User: The target is a VOC family protein from Pseudomonadota, possibly a single domain of it. Where does this minibinder sit on it?

Target: MLNKLSCTFHHIGIACRDLDAESVHWQALGYVIEEPEFEDPVQRVRGRFLVGPGPRLELLTPAGPGSPVEGVIKRRNKMYHQAFEAPDFMAAISALEAGGARLVSEPASAVAFDGRRIAFLLLPNANLIEIIESPGPTDKES

Starting binder: HLVDPSLPPAERMKLLFAIADPVIARLRKVKQLSPEERAEDIEAFFGIRDELQDAYRELVREAQ

Backbone model:
Amino acid sequence: MLNKLSCTFHHIGIACRDLDAESVHWQALGYVIEEPEFEDPVQRVRGRFLVGPGPRLELLTPAGPGSPVEGVIKRRNKMYHQAFEAPDFMAAISALEAGGARLVSEPASAVAFDGRRIAFLLLPNANLIEIIESPGPTDKES
Amino acid sequence: HLVDPSLPPAERMKLLFAIADPVIARLRKVKQLSPEERAEDIEAFFGIRDELQDAYRELVREAQ
């Protein structure tokens, strides 16, 4: 279903208390930090991307009260969601909902993606996924 | 326990999703929540998800 909507893998989300301490061990595996670091007051997170020999990683730490990352850290989870880029953002969400997923965040612009919309969904097996709106195709013209 | 653990796992999952739906609805309207209300609803969400994961594991085991 996601592949039929031309969705592509984007990152694995990793929860941590200290972005630098977490990064050291991924860098030892051959990952490098992709600048710049971001802070998102709407999502209540601070983070950075790492790229390297495996899937892109999004390291996330809480930024402010009510951060959803606190719930993940409290449960001692590390890797807690997969994210997919969707050319048709609302169609991807609608198809997931038709399959029984629940939209758990209102679509909102995200600093990490230069204002592109994101949404989180809870799958029927209790896994979390994120859908990220793809850049517009017309951004390449002129 | 949010739901009677002696119920069959498929029934527990149905009830847990019914409990989750109003929490999810409030979290989707995050601008209407104080930071304290947001933190409470996030904890409630993950607590419900913990019990969903347990019921789901049991459901899969029973299907074998």

Model: The site combines target strand residues, including R102, V104, L122 and L128, with a helical stretch from P68 to R75 and nearby loops. The binder's first helix lies by target R102 and V104, and its second reaches across to target R75. All structures and binding outcomes here are computed predictions, not measurements. Each candidate is compared with the baseline, the best design so far.

User: After G47E and D50P, does the binder bind the target more or less avidly?

Model: Far less avidly, the prediction says. In the second helix, binder D50 forms a salt bridge with target R75, which binder G47 only grazes. The candidate has no reliable pose. Proline plausibly disrupts the helix as well as removing the bridge, but the two edits cannot be judged separately.

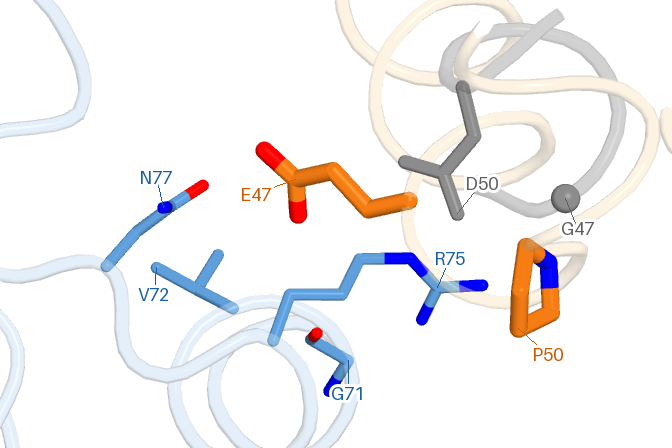
G47E and D50P are overlaid on the baseline pose near target G71, V72, R75 and N77, with old side chains gray, new ones orange and target residues blue. Here and below, any dashes link polar atoms that lie close in one sampled model; the text counts only contacts that most of the models share.

User: Is the I24A candidate a stronger or weaker binder than the baseline?

Model: Much weaker, as modelled. Binder I24, in the first helix, rests against target R102 and V104. Alanine is probably too short to fill that space, and no convincing complex emerges.

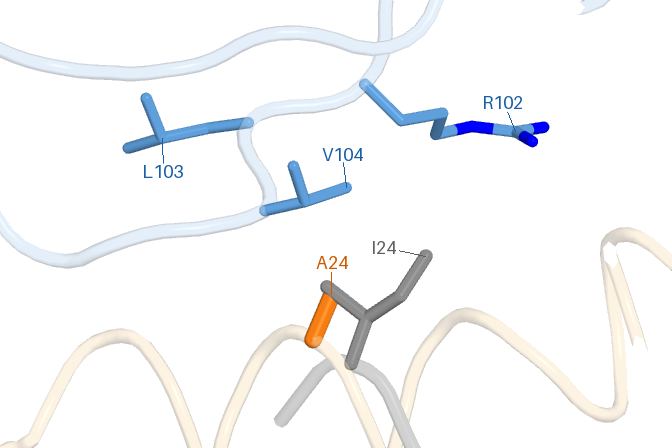
I24A is shown beside target R102, L103 and V104.

User: Would R49Q be expected to raise or lower binding?

Model: Neither; predicted binding stays about level. Like arginine, glutamine at this second-helix position touches target L122 and hydrogen-bonds to the backbone of target A126, which binder Q53 now bonds to as well. That may offset lost contacts, including the salt bridge from binder E43 to target R75. The baseline keeps R49.

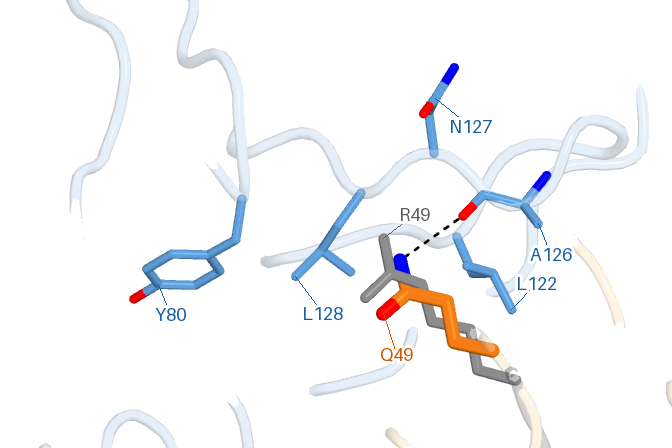
R49Q is shown among target L122, A126 and L128.

User: With R38K and F45R, is binding more or less avid?

Model: Far less avid, by prediction. In the baseline's second helix, R38 lies against target R44 and G66, while F45 covers target V104 and L122. The candidate cannot be placed with confidence. A charge on that hydrophobic patch seems the likelier problem, though neither edit is isolated.

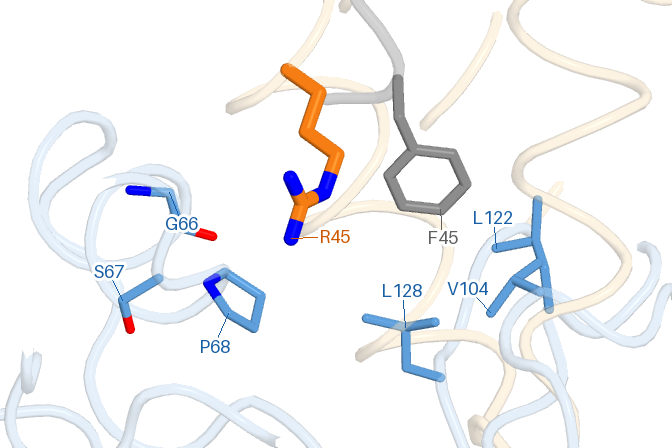
F45R is overlaid on the baseline pose near target V104, L122 and L128.

User: Do I24L and R49Q make a stronger or weaker binder?

Model: A weaker one, as computed. Without a dependable pose, the fate of the contacts with target R102, V104 and A126 is unclear. Since R49Q alone changes little, suspicion falls on I24L: leucine is as large as isoleucine, but its different branching may fit less well.

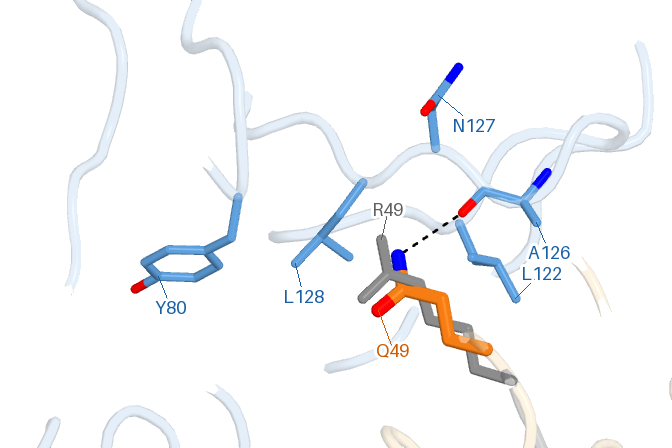
R49Q is shown with target Y80, L122, A126 and L128.

User: Relative to the baseline, would R28A raise or lower binding?

Model: It is expected to lower it. Binder R28, in the first helix, lies along target L103, V104 and S105 and forms a salt bridge with target E106. Alanine offers neither the reach nor the charge, which may be why its placement is uncertain.

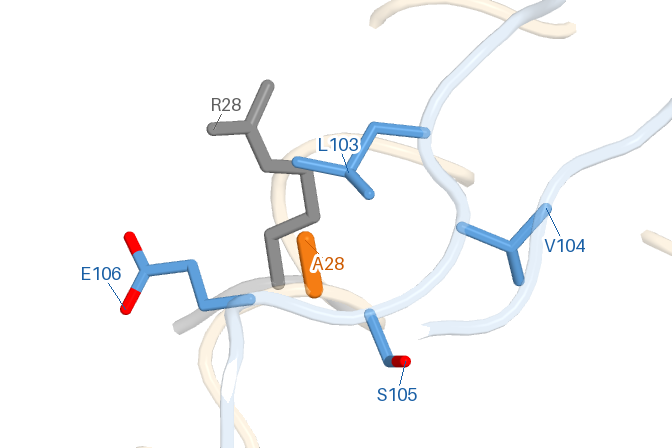
R28A is shown beside target L103, V104, S105 and E106.

User: After E43Q, does the binder hold on more or less avidly?

Model: Apparently neither; modelled binding looks unchanged. Binder E43, in the second helix, forms salt bridges with target K74 and R75, whereas Q43 has just a backbone hydrogen bond to R75. Glutamate's bridges thus seem to add little net benefit. The edit is not kept.

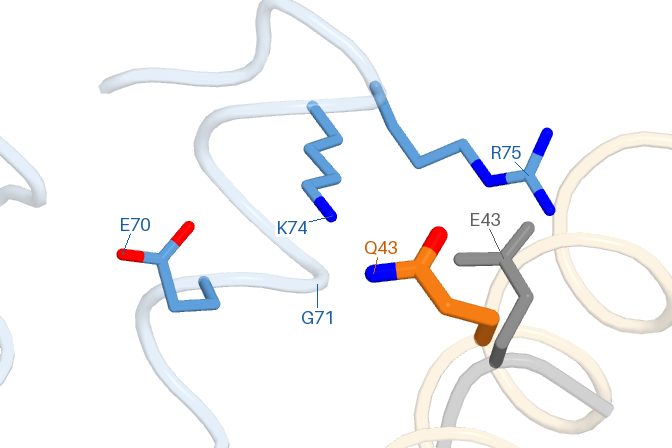
E43Q is shown near target K74 and R75.

User: Is the G47A candidate stronger or weaker?

Model: Neither, about on par in the predictions. Both glycine and alanine only brush target R75, so a methyl group seems tolerated without adding anything. The baseline keeps G47.

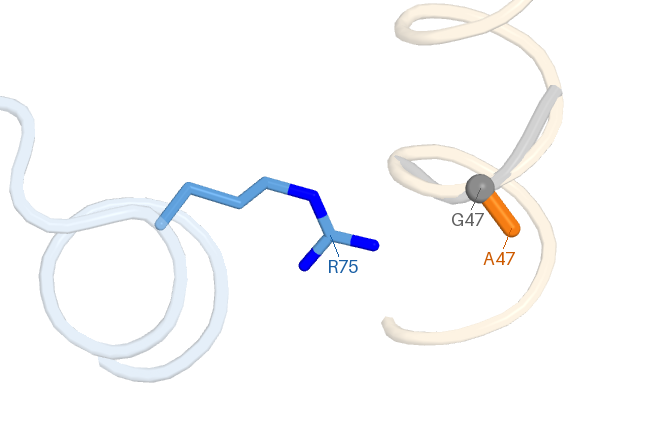
G47A is shown next to target R75.

User: Would R28I with I42S be expected to raise or lower binding?

Model: Lower it, by prediction. Isoleucine cannot replace binder R28's salt bridge to target E106, and serine offers less surface than the second helix's I42, which sits on target G66 and P68. Either loss could matter, and there is no trustworthy pose to consult.

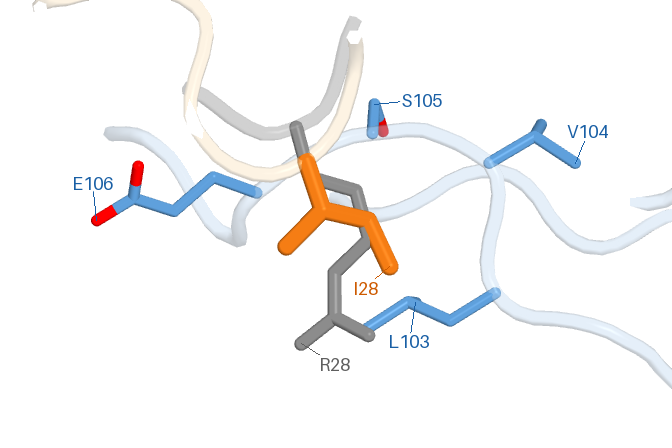
R28I is shown alongside target L103, V104, S105 and E106.

User: After I24V, is binding more or less avid?

Model: Far less avid, as modelled. Valine keeps isoleucine's branching and is just one carbon smaller, yet no clear binding arrangement emerges. Together with the alanine and leucine candidates, this suggests that the space by target R102 and V104 is sensitive to both size and shape.

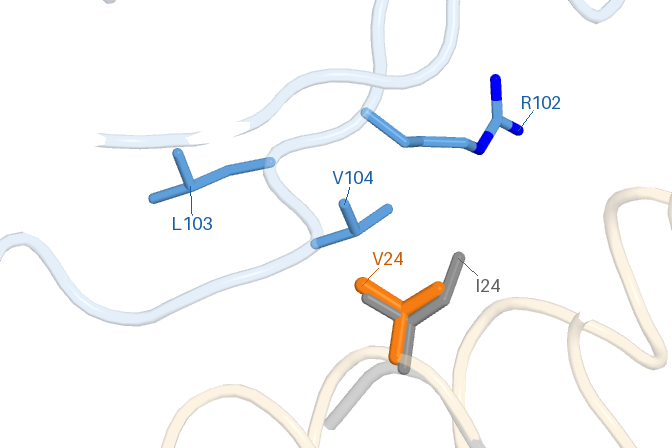
I24V is shown against target R102, L103 and V104.

User: Is the I42Y candidate a stronger or weaker binder than the baseline?

Model: Stronger, the prediction says. Tyrosine keeps the contacts with target G66 and P68 and adds target S67, probably because its broad ring covers more of this stretch. Elsewhere, binder R28 trades its salt bridge for hydrogen bonds to the backbone of target L103 and E106. I42Y joins the baseline.

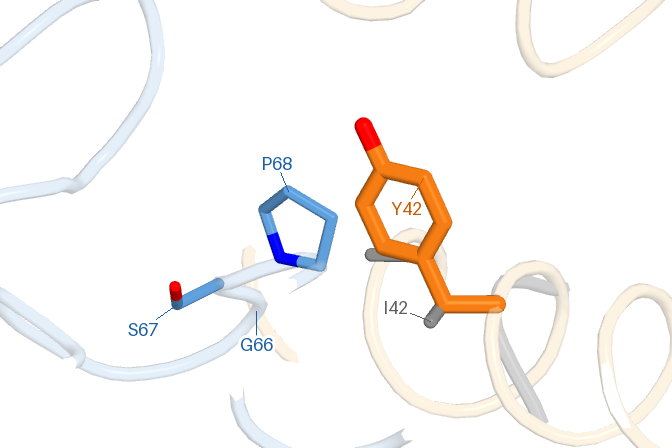
I42Y is shown beside target G66, S67 and P68.

User: Relative to that baseline, would E43D raise or lower binding?

Model: It is expected to raise it. Aspartate makes the same salt bridges to target K74 and R75 and the same backbone hydrogen bond, so the contacts do not explain the gain. A shorter side chain may lose less freedom on binding. E43D is carried forward with I42Y.

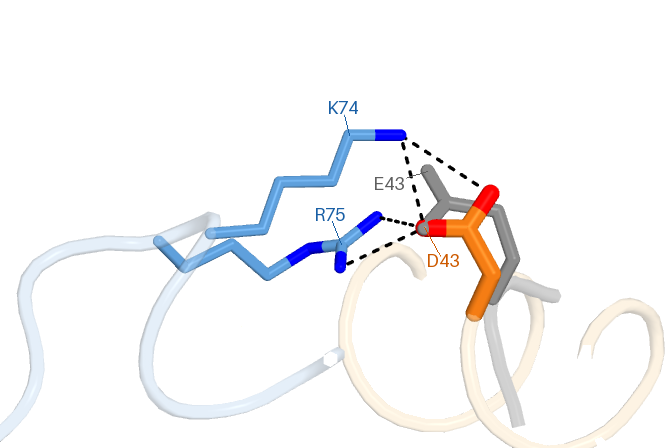
E43D is shown with target K74 and R75.

User: After D21Q, does the binder bind more or less avidly?

Model: Less avidly, it seems from the prediction. Binder D21, in the first helix, forms a salt bridge with target R102, while neutral glutamine finds no lasting contact. The negative charge appears to matter here.

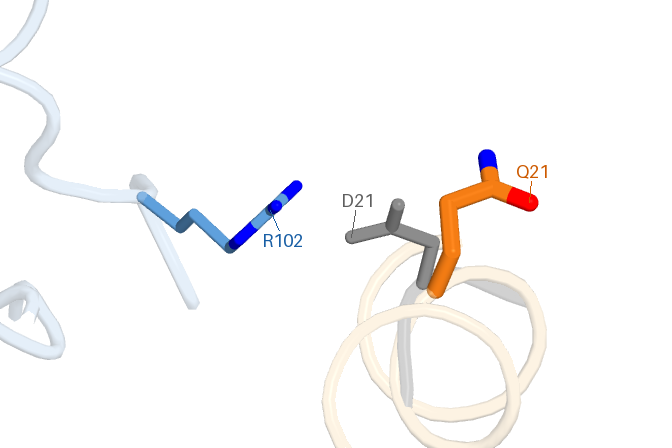
D21Q is shown near target R102.

User: Is a candidate with F46L and D50E stronger or weaker?

Model: Weaker, as computed. Binder F46, in the second helix, nestles among target P68, G71, V72, R75 and L128, and leucine no longer reaches P68 or L128. Binder E50 gains a salt bridge to target R75, which D50 only touches in this baseline, but binder D43 loses its bridge to target K74. The missing ring is the likelier cause, though the edits come together.

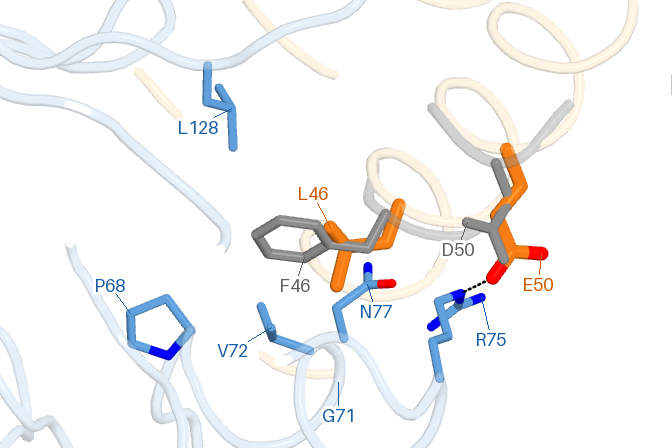
F46L and D50E are shown among target P68, G71, V72, R75 and L128.

User: Would D21T with Y42S raise or lower binding?

Model: Lower it, according to the prediction. Binder T21 makes a hydrogen bond to target R102 in place of the salt bridge, and binder S42 only skims target S67 and P68, where tyrosine sits closely. Binder I24 also loses touch with target R102. Both edits may contribute.

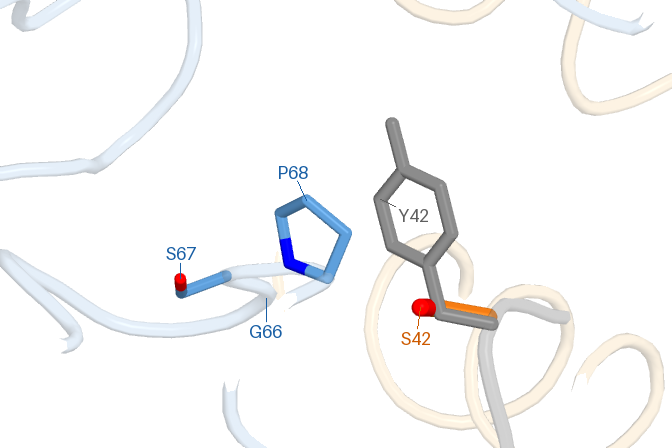
Y42S is shown by target G66, S67 and P68.

User: After P35D and D50E, is binding more or less avid?

Model: More avid, as modelled. Near the start of the second helix, binder D35 keeps proline's contact with target P65 and adds a salt bridge to target R44. Binder E50 leans on target R75 much as D50 does, and binder Y42 loses contact with target S67. The new bridge is a plausible explanation, but neither edit is tested alone. Both enter the baseline.

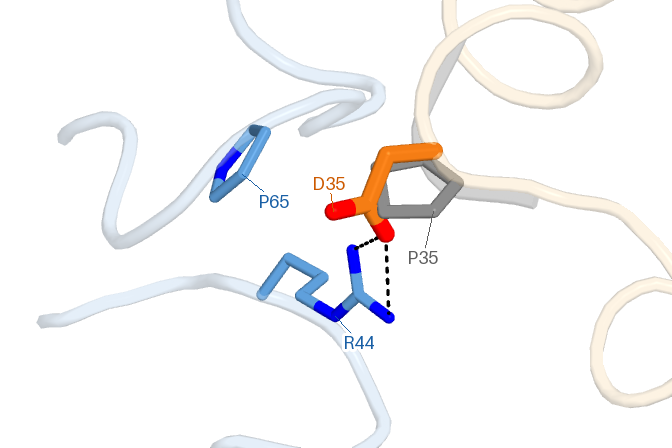
P35D is shown beside target R44 and P65.

User: On this baseline, does R49Q give a stronger or weaker binder?

Model: Neither; it is predicted to be about on par. Glutamine gives up arginine's hydrogen bond to target N77 and its packing against target L122, A126 and L128. It keeps the bond to the A126 backbone, and binder Q53 again adds its own, perhaps compensating. R49 stays.

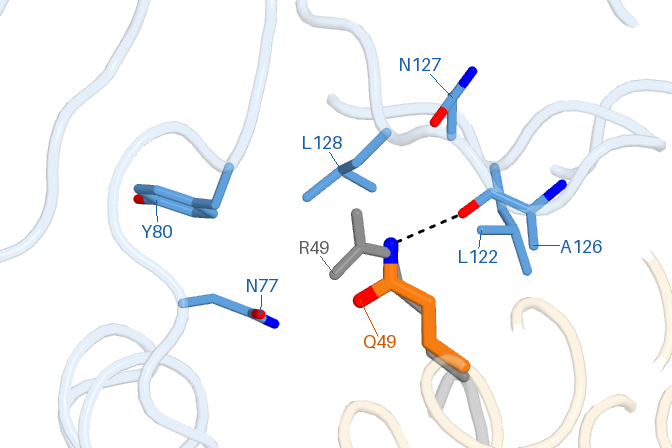
R49Q is shown near target N77, L122, A126 and L128.

User: Would R38D be expected to raise or lower binding?

Model: Lower it, the prediction says. Binder R38 sits close to target R44, a like charge, and aspartate turns that pairing into a salt bridge. However, it loses the hydrogen bond to the backbone of target V42 and the contact with target G66. Arginine's reach seems worth more than the charge match, so R38 stays.

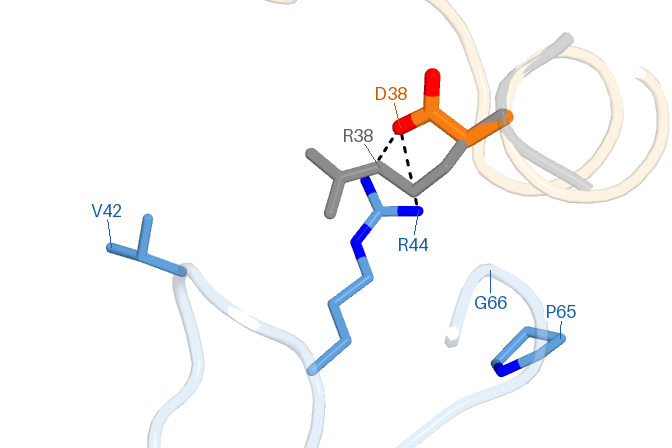
R38D is shown among target V42, R44, P65 and G66.

User: Which design comes out best overall?

Model: The one carrying P35D, I42Y, E43D and D50E. Its predicted binding is far better than the starting binder's, and its interface is modelled with confidence.

Best design: HLVDPSLPPAERMKLLFAIADPVIARLRKVKQLSDEERAEDYDAFFGIREELQDAYRELVREAQ

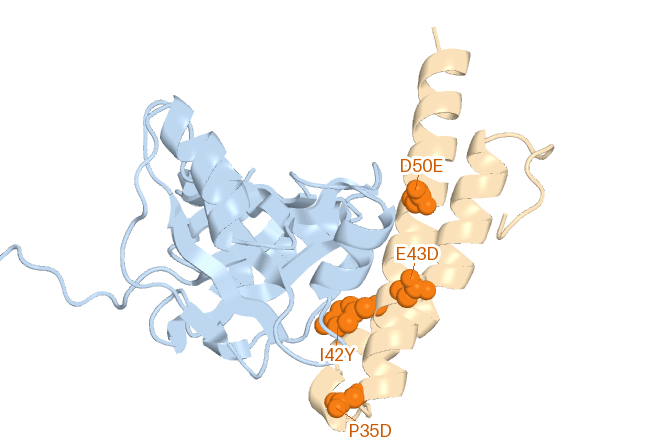
The whole complex is shown with the target pale blue, the binder pale orange and the side chains changed by P35D, I42Y, E43D and D50E as orange spheres.

User: What does this target want from a binder?

Model: The predictions favor a closely fitted hydrophobic core: binder I24 against target R102 and V104, and binder Y42 on target P68. They also appear to favor binder F45 over target V104 and L122, and binder F46 between the target helix and L128, although that evidence comes from paired edits.

Around the core, they favor acidic side chains facing the target's basic ones: binder D21 at target R102, the short binder D43 at target K74 and R75, and probably binder D35 at target R44. Long arginines suit binder positions 28 and 38, where they reach the target backbone. Binder position 49 tolerates glutamine, and position 47 alanine.

The predictions argue against shrinking or reshaping binder I24, neutralizing D21, truncating R28, or making R38 an aspartate just to match a nearby charge. With less certainty, they also disfavor serine at binder position 42, a charge at 45, a smaller side chain at 46 and proline within the helix at 50.